Tuning a minibinder against a Phytophthora bZIP transcription factor

The starting design is a helical minibinder of 84 residues that rests against its target, a bZIP transcription factor from Phytophthora, mainly through helices 1 and 4. All structures and outcomes here are computed, and none has been confirmed by experiment.

Target sequence: MELLTSPAKLKETNKRKREEDNKFRRREQCRANQARYRDKQRNAQLQLERSVEQLHKELETLKRRYRDLASRERSNQSPWSVVAEVFRLLETSFRSPWRMSSTQEMKNHSETRQILAILERSFAHDAAMGELQGVDALMEQLLLFSQFFGKPHLKLQRIESVAFGVMAARAKLSLTVTEFTLRHAFPHLEETVSVDDHGLLSQRLLGQRLECNCSLTFLFDGDSARVVRVEINIDLTTPLLQALGSLKDVSKVLEHARVSSECVIGGDGEKGVLSDNRSNDSTSS

Starting design: GDEEILDLVIEAILLAKEGRMREAKRIIRELERKARDPRDRELARRAYENAERYERAGPPEAELFQMEVVLILFRLWFKYIRLV

The two are predicted to dock like this:
Amino acid sequence: MELLTSPAKLKETNKRKREEDNKFRRREQCRANQARYRDKQRNAQLQLERSVEQLHKELETLKRRYRDLASRERSNQSPWSVVAEVFRLLETSFRSPWRMSSTQEMKNHSETRQILAILERSFAHDAAMGELQGVDALMEQLLLFSQFFGKPHLKLQRIESVAFGVMAARAKLSLTVTEFTLRHAFPHLEETVSVDDHGLLSQRLLGQRLECNCSLTFLFDGDSARVVRVEINIDLTTPLLQALGSLKDVSKVLEHARVSSECVIGGDGEKGVLSDNRSNDSTSS
Amino acid sequence: GDEEILDLVIEAILLAKEGRMREAKRIIRELERKARDPRDRELARRAYENAERYERAGPPEAELFQMEVVLILFRLWFKYIRLV
Repeated sequence: MELLTSPAKLKETNKRKREEDNKFRRREQCRANQARYRDKQRNAQLQLERSVEQLHKELETLKRRYRDLASRERSNQSPWSVVAEVFRLLETSFRSPWRMSSTQEMKNHSETRQILAILERSFAHDAAMGELQGVDALMEQLLLFSQFFGKPHLKLQRIESVAFGVMAARAKLSLTVTEFTLRHAFPHLEETVSVDDHGLLSQRLLGQRLECNCSLTFLFDGDSARVVRVEINIDLTTPLLQALGSLKDVSKVLEHARVSSECVIGGDGEKGVLSDNRSNDSTSS
Repeated sequence: GDEEILDLVIEAILLAKEGRMREAKRIIRELERKARDPRDRELARRAYENAERYERAGPPEAELFQMEVVLILFRLWFKYIRLV
């Protein structure tokens, strides 16, 4: 015997089923709407992030274009003024960055801002020194040289026009040989004995004050009137001969030295740790 | 921004010059994370690698790695001091 479900019971069951189906559909619509809203917010955030990135790229492009235009503009500064300003700052600031010991001092270092301003104003952005290019590479080489020797002191003696677009500066560079100098510029001397039987060359050099004649030659571009090349020559031979008394000993000192007449550390040896400003890392083990 | 990067660079330089290389490494890592220019992130990475070599090296090699850290950071300093 089947107790027939009353029509009212059947209608009520079907109504409950439709209500449950509608409830399920509403939940799915709510989930879909929330997912759509989250996706819209995420897409808006991504679009904003792309816009910020694009603006940063445009800013960097404009900065590069500005520097390119500034480096192509004819310099208003005379060649004599450029050389004199560079040397004035070098005479007073040769080791200044290494001596700084406070945050405020480094943020407001006027001497560095001044020399960077001269370089931006009067040098080509790719100005060369030996095989190195760029003003940042030039500054790094000066700092590196100033660390390898004790109490560096540069004194300008004269400036002369050698030819059209060529300025030469003659200077005295006074340097002290320190333990750091011997370890890192002349490591080969640790076991090198003097020809004259006067002991290790390293011990004879330690503490010596070398008075080097040096010259800087500034090549100016005819179109832009900017410095495109600086050639540096430091006479290490004469003061070493005065200190050691033998050209053979001087030759032993310089043969594997990590300093060159062009002021580039590691220029003629194995890959030096400190000679490269590019992605070519000069690490040693 | 650029002033924040400059502050990190300066702090790292001062720490590295004093031989406080573990503290310098933390700042260099933050510098790498915050720098927007990929070239600057690469310089920070190289500075970090040399700082690790400093910690492993004995004298005299340690001095050379310390100098390398400081010189890399000076390249960043020259850049950012002009931008601020």

On binder helix 1, I10, I13 and L14 gather around target M106, while E3 and D7 pair with target K107. Helix 4 lays a nonpolar stripe along the target, flanked by salt bridges from binder E63 and R82. Each step makes replacements in the parent, the best binder design so far.

1. Problem: How does W77Q alter the way the binder recognises the target? Solution: Predicted recognition worsens greatly. On helix 4, W77 nestles among target M100, M106, H109 and T112 and hydrogen-bonds to the M106 backbone. The glutamine variant cannot be placed reliably on the target, probably because a smaller, polar side chain cannot stand in for the broad ring. W77 stays.

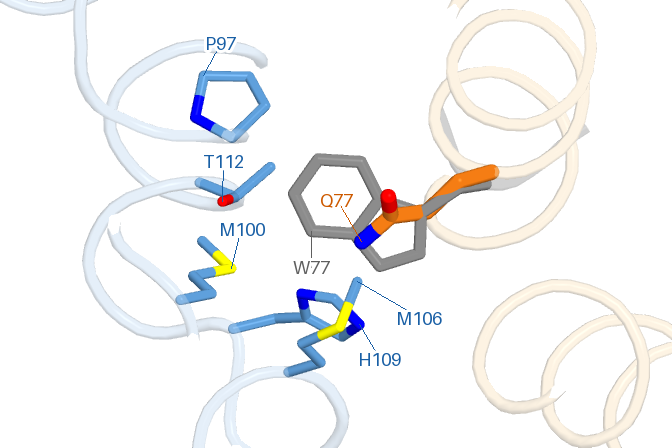
W77Q, with the old side chain gray, the new one orange, and target P97, M100, M106, H109 and T112 blue. These views use one predicted model apiece and draw its polar contacts as dashes; some don't hold up in repeat predictions, and the text doesn't count them.

2. Problem: Does R46Y+E68R+L71M favour or disfavour binding? Solution: It is predicted to favour binding and becomes the parent. The binder shifts, and Y46 on helix 3 meets target L274 and hydrogen-bonds to its backbone, where arginine made only glancing contacts. On helix 4, M71 keeps target L144 and trades W98 for P97, L143 and Q147. Position 68 leaves target L274 and brings a positive charge near target R258. No single replacement can be credited.

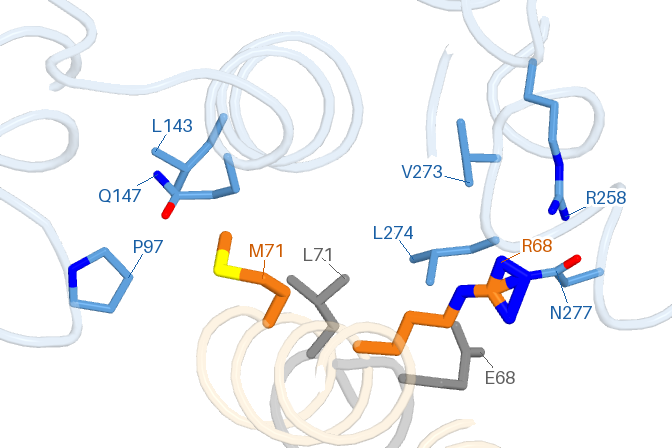
L71M and E68R with target P97, L143, Q147, R258 and L274.

3. Problem: What does P38E+V70L do to complex formation? Solution: Complex formation is predicted to be disfavoured, so the parent stands. Position 38 on helix 3 makes no lasting target contact as either residue, and position 70 on helix 4 leans on target W98 in both forms. These contacts do not reveal which replacement is responsible.

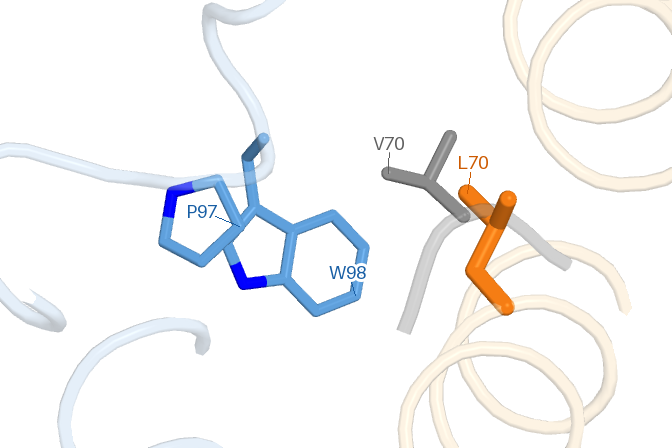
V70L beside target P97 and W98.

4. Problem: Is the R68L variant a poorer binder than the parent? Solution: No, it is predicted to bind better and is carried forward. R68 sits close to target R258, whereas leucine only brushes target L144. With so little new contact at this position, relief of charge repulsion is a likely explanation. Binder R36 also gains contact with target H56.

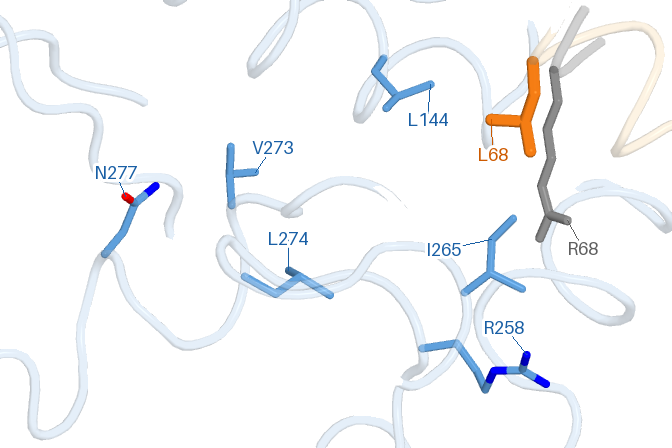
R68L with target L144, R258, I265, V273 and L274.

5. Problem: How does I10V alter recognition of the target? Solution: Predicted recognition is essentially unchanged, and the parent keeps I10. The shorter valine on helix 1 still reaches target T103 and M106 but not K107, which also loses its salt bridge to binder E3. This edge of the interface seems to tolerate a small trim.

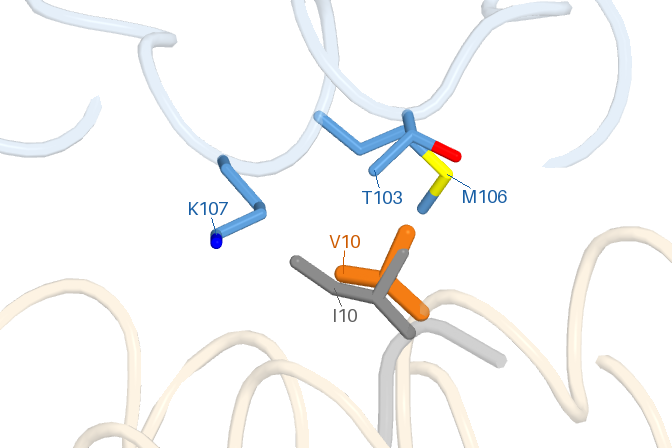
I10V beside target T103, M106 and K107.

6. Problem: Does W77Y favour or disfavour binding? Solution: It strongly disfavours predicted binding and is dropped. Tyrosine preserves the contact with target M106 and the hydrogen bond to its backbone, but loses target M100, H109 and T112. The hydrogen bond is apparently not enough without the breadth of tryptophan's double ring.

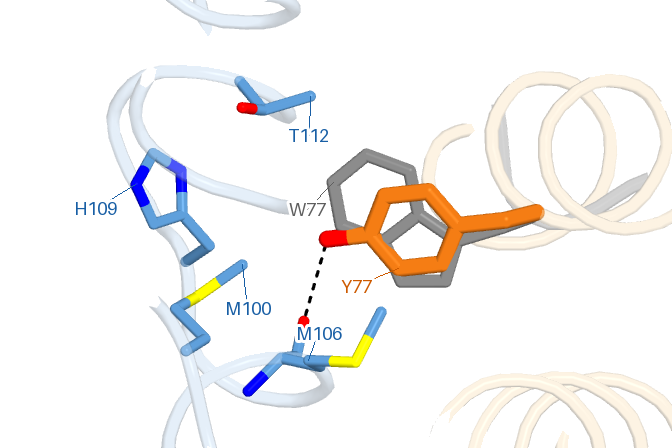
W77Y among target M100, M106, H109 and T112.

7. Problem: What is the outcome of L64D for complex formation? Solution: Complex formation is predicted to be heavily disfavoured, and L64 stays. This helix 4 leucine lies against target F148 and H184. Aspartate instead forms a salt bridge with target R183, the binder shifts, and binder P60 loses its backbone hydrogen bond to target H184. The new charge pair seems a poor exchange for nonpolar packing.

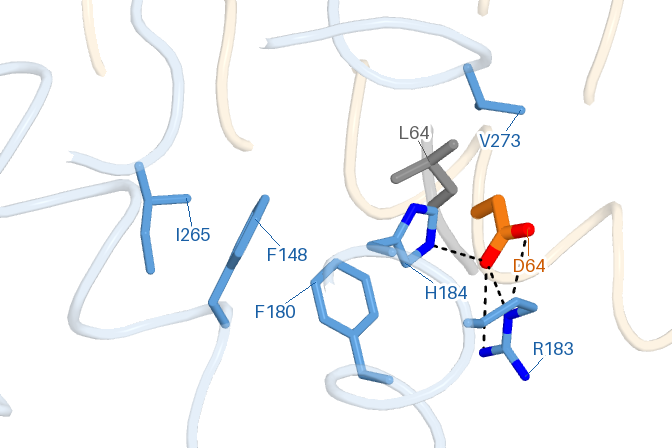
L64D with target F148, F180, R183 and H184.

8. Problem: Does P38E alone make a poorer binder than the parent? Solution: No, it is predicted to be about equivalent, and the parent is kept. Proline has no stable partner on the target, and glutamate merely grazes target M129, as suits a position outside the main interface.

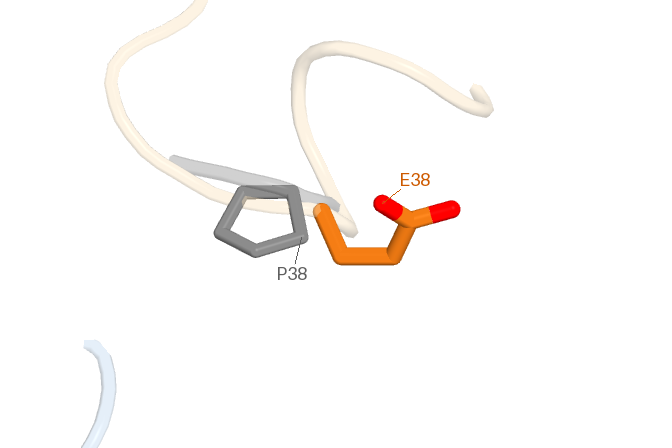
P38E, with the old binder laid onto the new pose and no target residue near enough to draw.

9. Problem: How does V70L alone alter recognition? Solution: Modelled recognition worsens, so V70 stays. Both side chains touch target W98, but with leucine the neighbouring binder M71 moves onto W98 and away from target P97 and Q147. The extra bulk may disturb that packing, which also makes V70L the likelier cause of the loss in step 3.

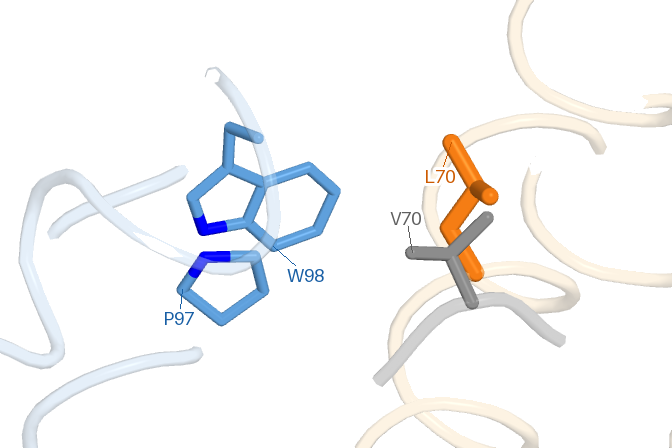
V70L next to target P97 and W98.

10. Problem: Is binding favoured or disfavoured by E63Y? Solution: Predicted binding is sharply disfavoured, and the parent stands. Near the start of helix 4, E63 rests on target F180, pairs with R183 and hydrogen-bonds to H184. Tyrosine holds none of these, the binder shifts, and binder M67 loses target L144 and F148. The glutamate plausibly helps to position the helix.

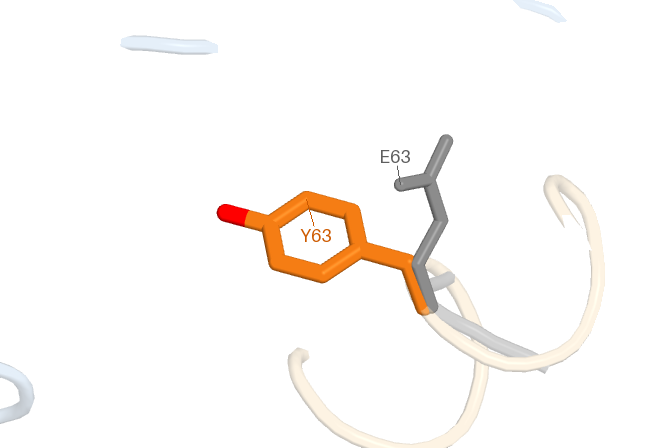
E63Y, with the old binder overlaid on the new pose and no target residue close enough to show.

11. Problem: How does complex formation fare with E3D+W77Y? Solution: It is predicted to be strongly disfavoured, and neither replacement is kept. On helix 1, D3 retains the salt bridge to target K107 but not glutamate's packing against it. Y77 again loses target M100, H109 and T112. Given step 6, the tyrosine could account for the whole loss.

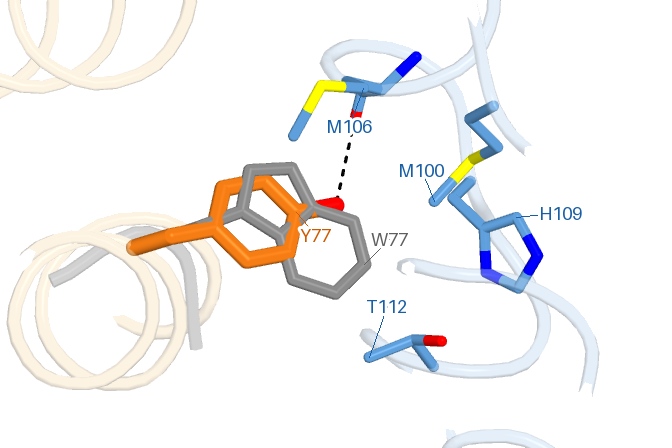
W77Y with target M100, M106, H109 and T112.

12. Problem: Is the E42K+F78L variant a poorer binder than the parent? Solution: No, it is a better predicted binder and becomes the parent. On helix 3, K42 skims target D268, where glutamate had no steady partner. On helix 4, L78 keeps target M139 but gives up L89, T112 and L116. Elsewhere, binder R39, R75 and L83 gain contacts with target E131, D136 and R67, respectively. A better charge match or a subtle repacking may help, but the two replacements are not tested apart.

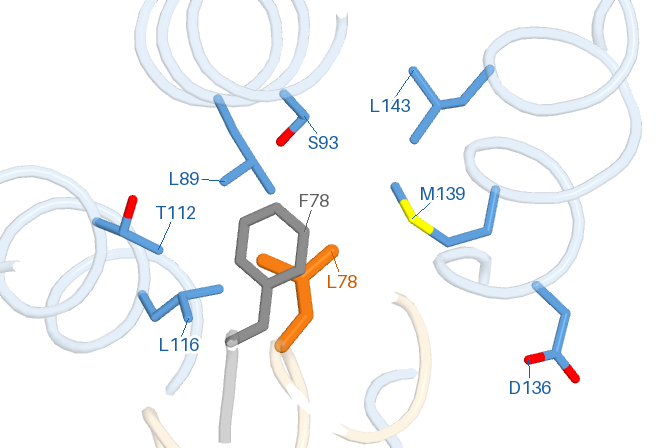
F78L with target L89, T112, L116, D136 and M139.

13. Problem: How does L78K change recognition of the target? Solution: Predicted recognition becomes far worse, so L78 stays. Lysine leaves target M139 for a salt bridge with target E140, and the binder shifts. Phenylalanine and leucine both suit this largely nonpolar site, where a charge is probably costly to bury.

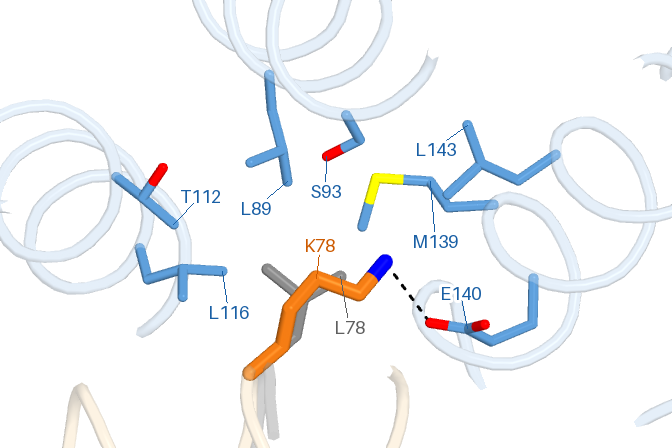
L78K with target L89, L116, M139, E140 and L143.

14. Problem: Does V84M favour or disfavour binding? Solution: It is predicted to do neither, and the parent is retained. At the binder's C terminus, valine only brushes target R113, and methionine adds an equally faint touch on target K63. The binder loses its R75 salt bridge to target D136 and its I81 backbone hydrogen bond to target R113, at no evident cost.

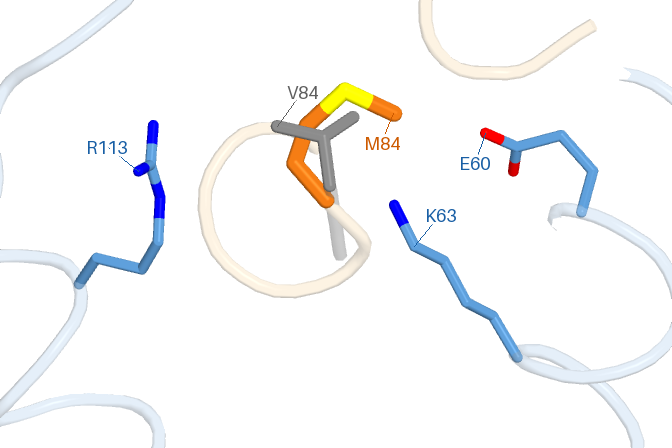
V84M near target E60, K63 and R113.

The best design comes from step 12. It carries E42K+R46Y+E68L+L71M+F78L relative to the start and is predicted to bind far better, with a confidently modelled interface.

Final design: GDEEILDLVIEAILLAKEGRMREAKRIIRELERKARDPRDRKLARYAYENAERYERAGPPEAELFQMLVVMILFRLWLKYIRLV

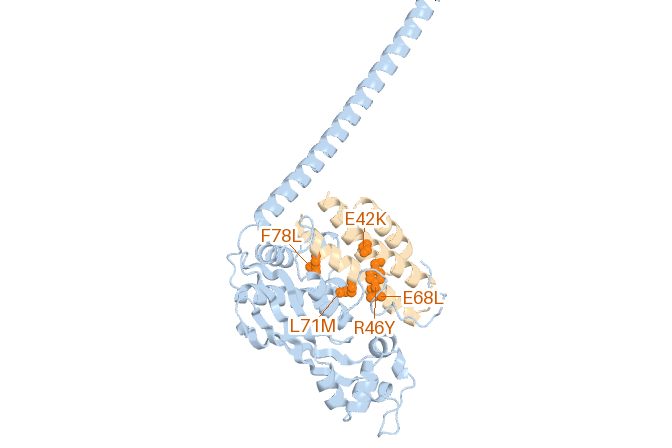
The final complex, with the target pale blue, the binder pale orange and the side chains that differ from the start as orange spheres.

The predictions favour a binder whose helix 4 carries the interface. They call for tryptophan at 77 beside target M106, nonpolar leucine at 64 against target F148, and compact valine at 70 on target W98. Glutamate is preferred to tyrosine at 63, although the final model retains only its contact with target F180. Leucine beats arginine at 68, while binder K42, Y46, M71 and L78 belong to successful combinations without individual proof. Helix 1 adds nonpolar cover for target M106 and acidic partners for target K107, and binder positions 10, 38 and 84 tolerate the replacements tried.

The predictions argue against a smaller side chain at binder position 77, extra bulk at 70, a positive charge beside target R258, and trading nonpolar packing at 64 or 78 for a salt bridge.